# Side-chain substitutions in a minibinder against a plasmid stabilization protein

The target was a plasmid stabilization system protein from Alphaproteobacteria.

Target sequence: MTPKAVIFTPEALQDISDIYDWISSQGGAAIAASYLTRLESYCLCFDLLPERGSLRHDLRKGLRVTSFERRITLTSVVTQTEVIFVRLFRRGRDWEALVRTETD

Starting binder sequence: QRTARQADVQLLAGDKMRIIFPGEPPIVIPRPPGMLLNKQAWRDPDDPSIIIVRDVRGEERRFDAERRTYLPQ

Folding the sequences together gives this model.
Amino acid sequence: MTPKAVIFTPEALQDISDIYDWISSQGGAAIAASYLTRLESYCLCFDLLPERGSLRHDLRKGLRVTSFERRITLTSVVTQTEVIFVRLFRRGRDWEALVRTETD
Amino acid sequence: QRTARQADVQLLAGDKMRIIFPGEPPIVIPRPPGMLLNKQAWRDPDDPSIIIVRDVRGEERRFDAERRTYLPQ
């Protein structure tokens, strides 16, 4: 079985930058960097296990939703060759409302 | 959607990344040690054999595509 490429949309990368900044403001750069290192490792594991999380077709066709360390909600879609992380939301955001707004 | 630097960046298994410049074949290089989720990649305008990769913190590393190694910081 060939591992899928792991892709972050530009919006997901901006979400990650925002999460880094928020954690850094709360606990310092070292804590933020450590957290994002673990987040990266988690996301890369989707290469062989791409169908993690719950399907939420009601929000967007093919959308999968996963939680990381109870702090980050990740949304993704899976193609034949790729896992595409669409958005990441830190805990406390109404991510379902945001996703519904973005999907028309 | 593409980054502002015109290269798509994809993360691959085995600590590698694929960089796709418009109109060029994909380039597979190692991911830089210690970087957090590479966000952008572009060629050094003064030396196109050098690929600059930037992570989500704004940290940059320079990869020498001819020697296939990262340059020291």
């Amino acid at each position: 079985m060939t591992p899928k490429a792991v892709i972050f949309t530009p919006e997901a990368l901006q979400d990650i930058s925002d999460i880094y900044d928020w954690i850094s403001s709360q606990g310092g750069a070292a804590i933020a960097a450590s957290y994002l290192t673990r987040l990266e490792s988690y996301c890369l594991c989707f290469d062989l296990l791409p169908e993690r999380g719950s399907l939420r077709h009601d929000l967007r066709k093919g959308l999968r939703v996963t939680s990381f360390e109870r702090r980050i909600t990740l949304t993704s879609v899976v193609t034949q060759t790729e896992v595409i992380f669409v958005r990441l939301f830190r805990r406390g955001r109404d991510w379902e409302a945001l996703v519904r707004t973005e999907t028309d | 959607q593409r980054t502002a630097r015109q290269a798509d960046v994809q993360l691959l298994a085995g600590d590698k990344m694929r960089i796709i410049f418009p109109g060029e074949p994909p380039i597979v290089i190692p991911r830089p040690p210690g970087m957090l989720l590479n966000k952008q990649a572009w060629r050094d305008p003064d030396d196109p054999s050098i690929i600059i990769v930037r992570d989500v913190r704004g940290e940059e590393r320079r990869f020498d595509a001819e020697r296939r190694t990262y340059l020291p910081q």

All structures and binding outcomes described here were computed, and none was measured.

## 1. N38L

Binder N38, a loop residue, only grazed target L13. In the N38L variant, binding was predicted to be stronger than in the starting design, and it became the current lead.

Leucine made the same marginal contact. Elsewhere, binder L11 gained contact with target E40, while binder L36 and L37 lost target T37 and I16, respectively. A nonpolar residue may have suited this largely hydrophobic region, but the contacts did not explain the gain.

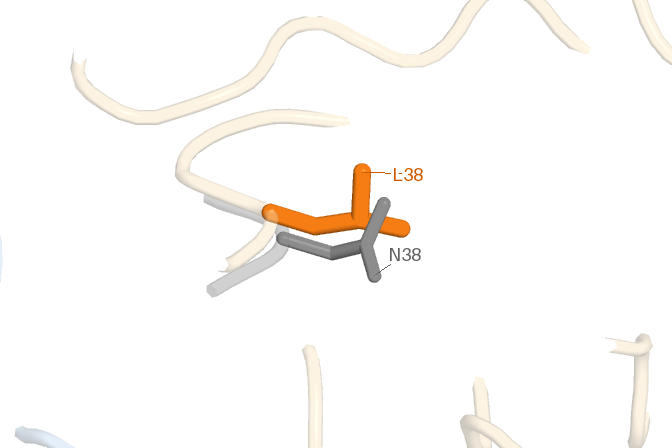
Close-up of N38L, with the old side chain gray and the new one orange; target residues, blue in these views, are too distant to be drawn here. The close-ups each come from a single predicted structure, whose polar contacts are dashed; the text counts only contacts that most of the models share.

## 2. L12M and K39R

Binder L12, in the first strand, brushed target A5 and L44, while loop residue K39 lay against target Q14 and hydrogen-bonded to it. The complex bearing L12M and K39R was predicted to be looser than with the current lead, which was retained.

M12 made no lasting target contact. R39 kept the hydrogen bond but lost the packing, perhaps because its broad guanidinium group fitted less well. Neither substitution could be blamed individually.

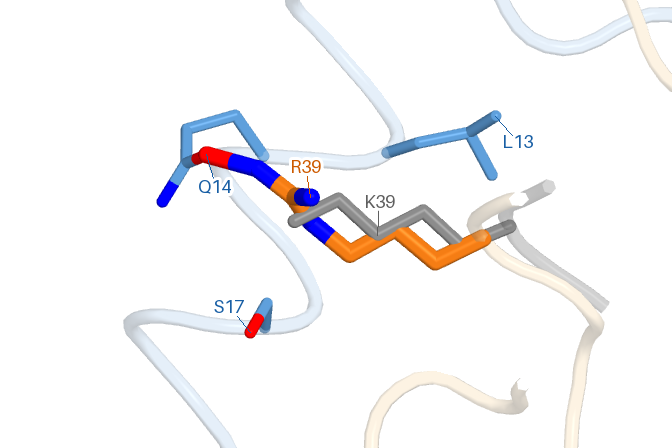
Close-up of K39R with target L13, Q14 and S17.

## 3. L12A

L12A shortened the binder leucine that lightly touched target A5 and L44. The substitution seemed not to matter for predicted binding, and the current lead was kept.

Alanine had no persistent contact with the target. Since most of the side chain could be removed without apparent cost, the leucine had probably contributed little.

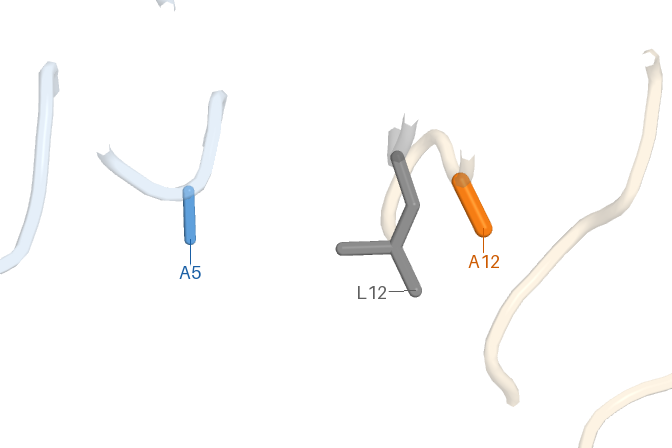
Close-up of L12A with target A5.

## 4. R31F and V56T

Binder loop residue R31 formed a salt bridge with target E40. V56, in another loop, rested against target I16 and S17, with a backbone hydrogen bond to S17. Versus the current lead, the R31F/V56T variant was predicted to be a far weaker binder, and it was discarded.

It could not be placed reliably on the target. Phenylalanine cannot form a salt bridge, and threonine puts a hydroxyl where valine offers a methyl group, so either could have been responsible.

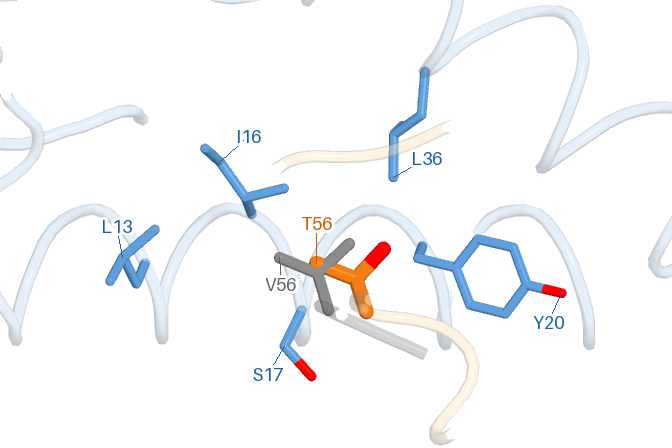
Close-up of V56T with target L13, I16, S17, Y20 and L36.

## 5. D8S and L11A

In the binder's first strand, D8 had no steady partner on the target. L11 made a backbone hydrogen bond with target V6 and contacted V6, F8, E40 and L44. Together, D8S and L11A improved predicted binding, and this variant became the current lead.

S8 likewise made no steady contact, and A11 retained only L44, so the contacts did not account for the improvement. Removing a negative charge or relieving crowding along the strand might have helped.

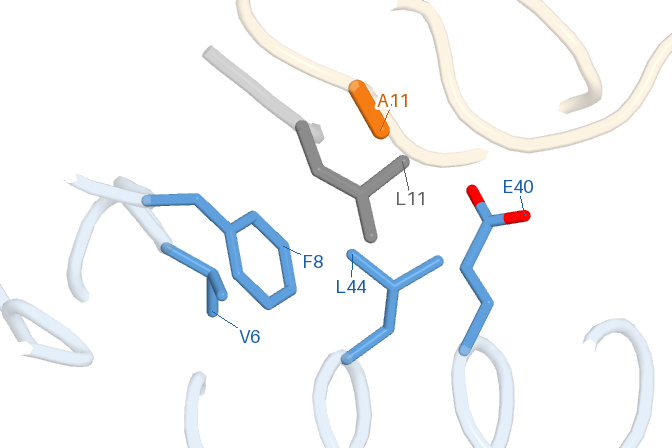
Close-up of L11A with target V6, F8, E40 and L44.

## 6. L37I and R57L

Binder loop residue L37 lay against target F8, L13 and E40, and R57, also in a loop, against target Y20. With L37I and R57L, the modelled association was much weaker than in the current lead, and neither was kept.

I37 exchanged L13 for I16, and L57 still reached Y20. Binder A11 regained the backbone bond to target V6, but K39 lost its packing on target Q14 and its hydrogen bond to S17. Arginine can interact favorably with an aromatic ring through its charge, which leucine lacks; this may have contributed.

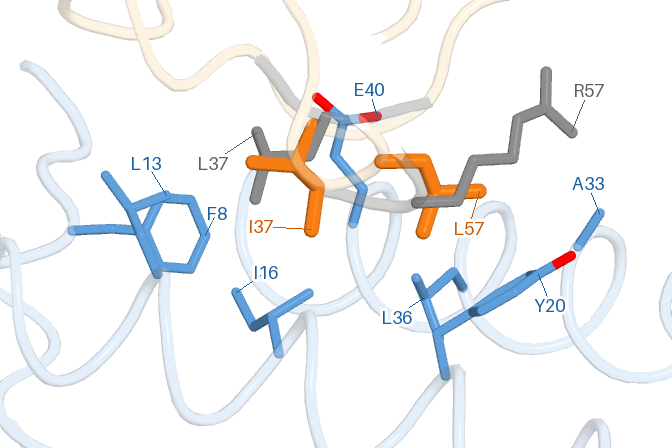
Close-up of L37I and R57L with target F8, L13, I16, Y20 and E40.

## 7. L37F and K39Y

Binder L37 contacted target F8, L13 and E40, while K39 leaned on target Q14 and hydrogen-bonded to Q14 and S17. The complex carrying L37F and K39Y was expected to be looser, so the current lead stood.

F37 touched target F8, I16, L36, L39 and E40, with a backbone hydrogen bond to E40, and Y39 moved onto L13. However, binder L36 lost target Y20, and V56 lost its bond to target S17. The aromatic rings may have gained local contacts by displacing neighboring parts of the binder.

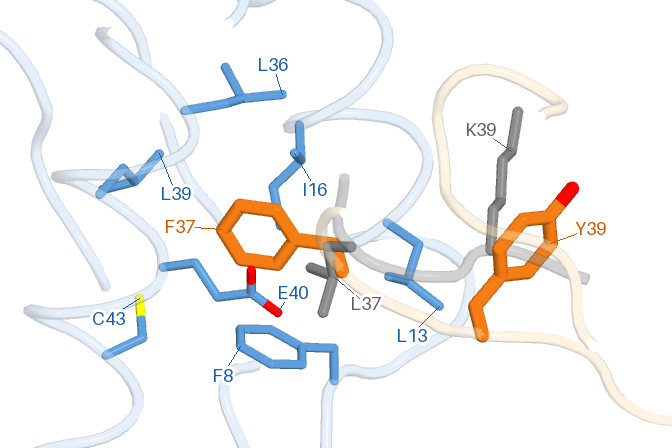
Close-up of L37F and K39Y with target F8, L13, I16, L36, L39 and E40.

## 8. Q10R, L38F and K39M

Binder strand residue Q10 rested on target I7, L38 skimmed target L13, and K39 hydrogen-bonded to target Q14 and S17. The combination of Q10R, L38F and K39M seemed to hurt predicted binding and was not carried forward.

R10 added contact with target A5 and a salt bridge to E82. F38 settled among target F8, I16, L36, L39 and E40, while M39 grazed L13. The binder shifted, and its L36 lost target Y20 and A33. Accommodating the ring may have cost more than the new contacts returned.

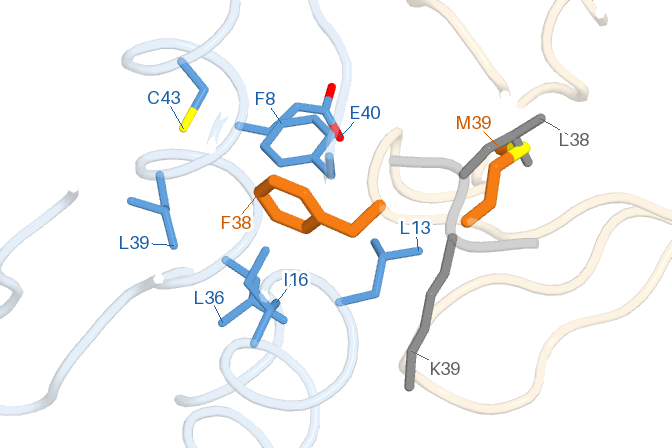
Close-up of L38F and K39M, with the old binder laid onto the new pose, beside target F8, L13, I16, L36, L39 and E40.

## 9. V9L and R31Q

Binder V9, in the first strand, lightly touched target L13, and R31 was salt-bridged to target E40. Versus the current lead, the V9L/R31Q variant was probably the weaker binder according to the prediction, and it was set aside.

L9 brushed target F8 instead, and neutral Q31 scarcely reached E40. Losing the charge pair was a plausible cause, consistent with the variant containing R31F, although V9L might also have contributed.

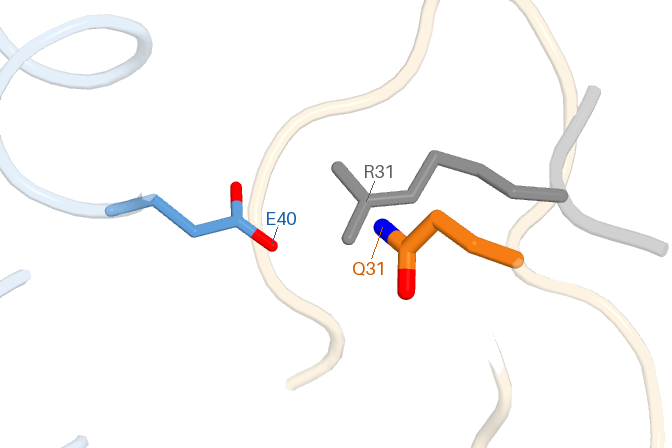
Close-up of R31Q with target E40.

## 10. A11G and R57E

Binder A11 contacted target L44, and R57 lay along target Y20. A11G and R57E together severely impaired predicted binding, leaving the current lead in place.

No dependable binding arrangement emerged. Glycine removes the remaining methyl group and tends to destabilize strands, while glutamate reverses the charge beside the tyrosine ring. Either effect could have disrupted the complex.

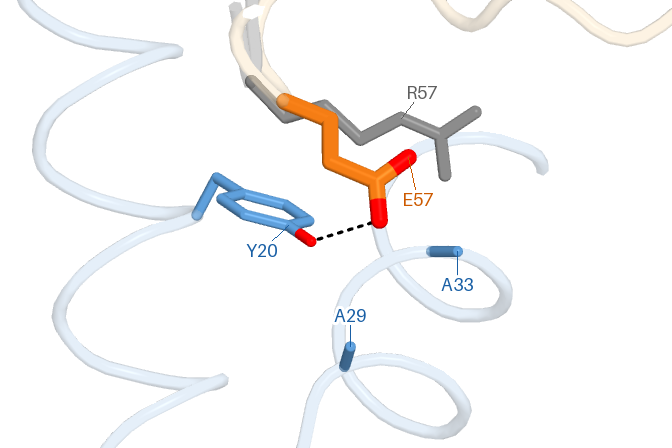
Close-up of R57E with target Y20, A29 and A33.

## 11. L36F and V56S

Binder loop residue L36 nestled against target Y20, A33 and L36. V56 touched target I16 and made a backbone hydrogen bond to S17. In the L36F/V56S variant, computed binding was far weaker than in the current lead, and both substitutions were dropped.

The binder's position was too uncertain to assign contacts. Phenylalanine may have crowded this helical surface, or serine, like threonine earlier, may have been too polar beside target I16.

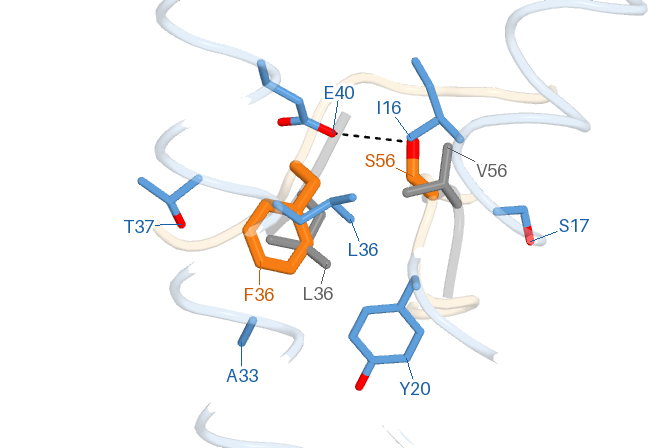
Close-up of L36F and V56S with target I16, S17, Y20, A33 and L36.

## 12. R57Y

R57Y placed an aromatic ring at the binder position that contacted target Y20. The resulting complex was predicted to be much looser than with the current lead, which was retained.

The variant had no reliable placement on the target. This single substitution showed that R57 itself mattered to the prediction. Taken with the leucine and glutamate variants, it suggested a need for a long, flexible, positively charged side chain.

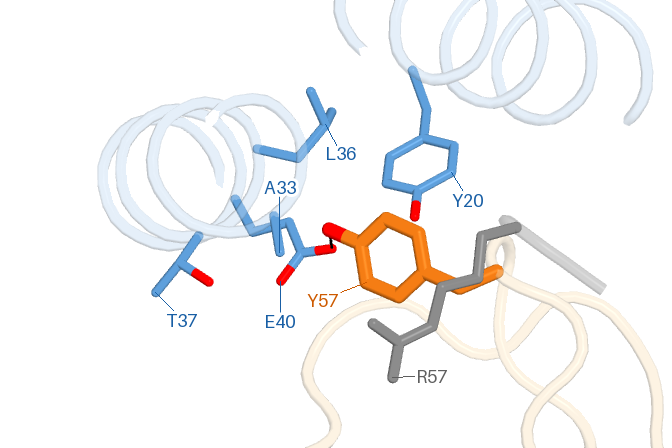
Close-up of R57Y with target Y20, A33, L36, T37 and E40.

## 13. L12K, I20V and K39P

Binder L12 and I20, in the first and second strands, had no steady target contacts, whereas K39 hydrogen-bonded to target Q14 and S17. The combination of L12K, I20V and K39P seemed to help predicted binding and gave the new current lead.

K12 and V20 made no lasting contact either, and P39 merely grazed target L13. The binder shifted: its Q6 reached target P10, and V9 gained packing on L13 and a backbone hydrogen bond with F8. Binder L37 released target F8 and L13, and binder L36 released target L36.

Proline may have stiffened the loop in a favorable shape, although its effect was not isolated. The hydrogen bonds of K39 were evidently dispensable in this setting.

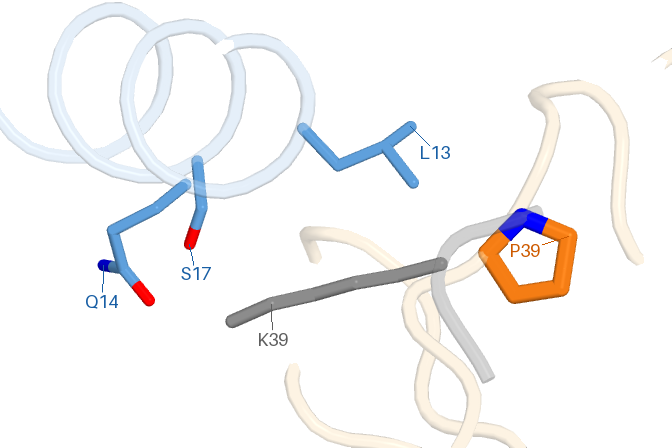
Close-up of K39P with target L13, Q14 and S17.

## 14. Y70W

Binder Y70, in the last strand, made no steady contact with the target. Versus the current lead, the Y70W variant was predicted to be about as good a binder, and it was not adopted.

W70 also stayed off the target, which probably explained the indifference. A backbone hydrogen bond between binder A11 and target V6 reappeared without evident benefit.

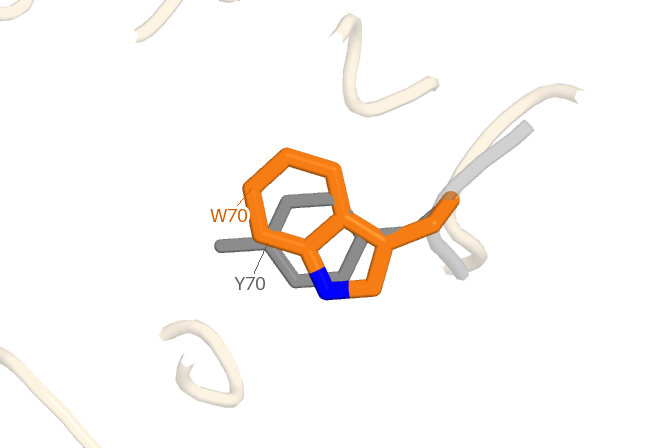
Close-up of Y70W, with no target residue near enough to be drawn.

## 15. V9W and L38T

Binder V9 touched target L13 and paired with F8 through the backbone. L38 now rested on target F8 and made a backbone hydrogen bond to E40. V9W and L38T greatly impaired predicted binding, so the current lead remained.

W9 kept L13 but lost the backbone pairing. T38 contacted L13 and I16 in place of F8 and E40. A bulky ring may have disturbed the strand, and a shorter, polar residue may have anchored the loop poorly.

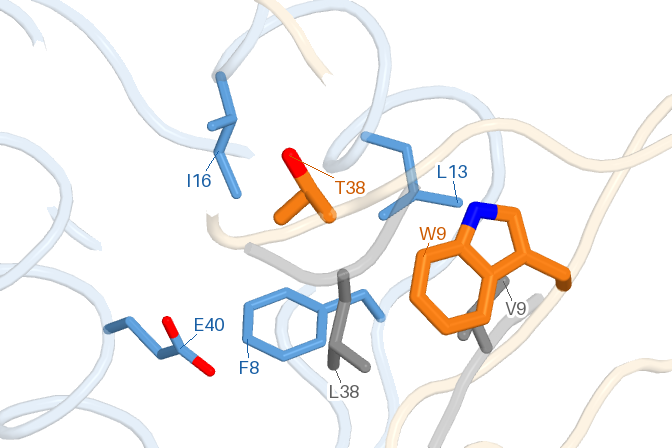
Close-up of V9W and L38T with target F8, L13, I16 and E40.

## 16. S8T and V9T

Binder S8 skirted target I7, F8, T9 and P10, while V9 joined the backbone of target F8 and touched L13. With S8T and V9T, the modelled interaction was far weaker than in the current lead, and the variant was rejected.

T8 made the same light contacts as serine. T9 preserved the backbone bond but lost L13. Threonine resembles valine in shape, so its polarity was a possible cause, though the added methyl group at position 8 could also have mattered.

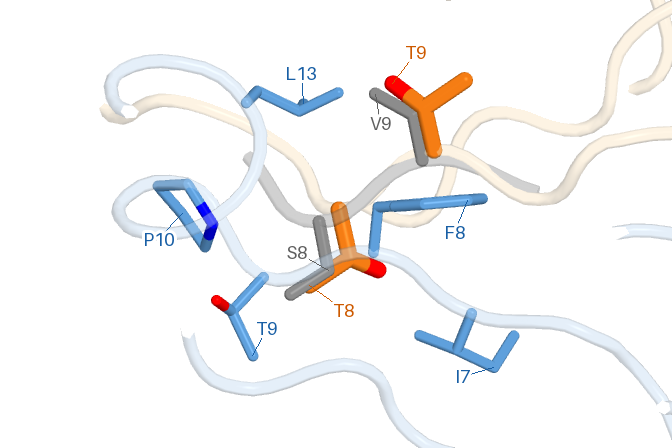
Close-up of S8T and V9T with target I7, F8, T9, P10 and L13.

## 17. L37V and P45E

Binder L37 lay against target L36, T37 and E40, while loop residue P45 had no steady target contact. The complex bearing L37V and P45E was predicted to be tighter, and this variant became the current lead.

V37 kept target L36 and E40 but lost T37, and E45 stayed off the target. Binder T3 gained contacts with target P10 and Q14 and a hydrogen bond to E11. The smaller valine may have let the binder settle differently, but an indirect effect of P45E was also possible.

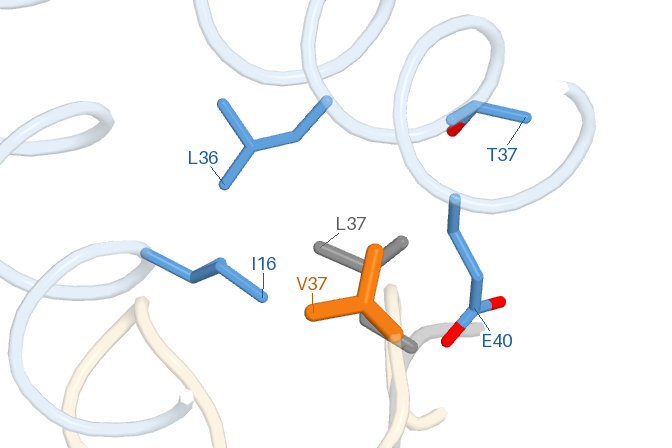
Close-up of L37V with target I16, L36, T37 and E40.

## 18. S8D and L38N

Binder S8 lightly touched target residues I7 to P10, and L38 contacted target F8, with a backbone hydrogen bond to E40. S8D and L38N, both returns to starting residues, seemed to hurt predicted binding badly and were not kept.

No trustworthy arrangement of the complex was obtained. Asparagine probably suited the hydrophobic surface around F8 less well than leucine, in keeping with the first variant, and the restored negative charge may have added to the loss.

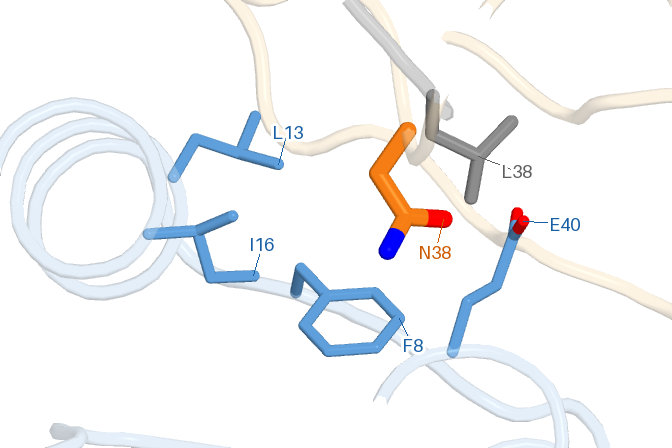
Close-up of L38N with target F8, L13, I16 and E40.

## The final design

The best design was variant 17, carrying D8S, L11A, L12K, I20V, L37V, N38L, K39P and P45E. It was predicted to bind far better than the starting design, with a confidently modelled interface.

Final binder sequence: QRTARQASVQAKAGDKMRIVFPGEPPIVIPRPPGMLVLPQAWRDEDDPSIIIVRDVRGEERRFDAERRTYLPQ

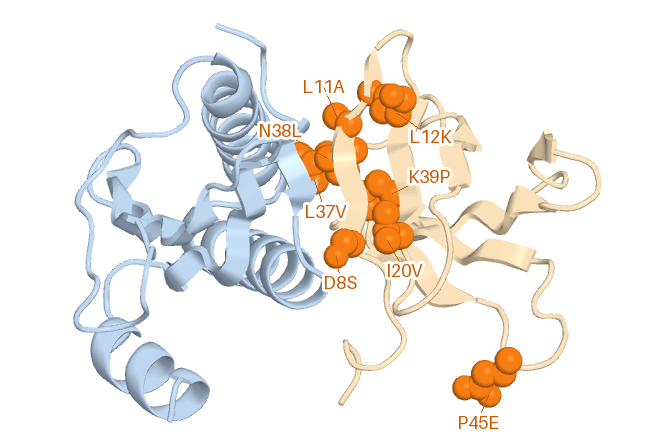
The whole final complex, with the target pale blue, the binder pale orange and side chains that differ from the start shown as orange spheres.

## What the target asked of a binder

The predictions favored a binder strand laid along target A5 to F8, with Q10 against A5, V6 and I7, and a compact, nonpolar V9 pairing with F8 and touching L13. Small residues, serine and alanine, were favored at binder positions 8 and 11. Binder T3, Q6 and Q40 supplied further contacts along the target helix from P10 to Q14.

Against the target's helices, the predictions favored moderate aliphatic side chains: binder L36 on target Y20 and A33, V37 on L36 and E40, L38 on F8, and V56 on I16, S17, Y20 and L36. They also favored arginines at binder position 31, opposite target E40, and position 57, beside target Y20. Proline suited position 39, while positions 12 and 70 appeared tolerant.

The predictions disfavored replacing either arginine, placing aromatic rings at binder positions 9 or 36 to 39, and introducing polar residues at 9, 38 or 56. Most of these preferences were inferred from combined substitutions; only the benefit of N38L and the cost of R57Y were isolated. Additional contacts alone did not ensure better predicted binding.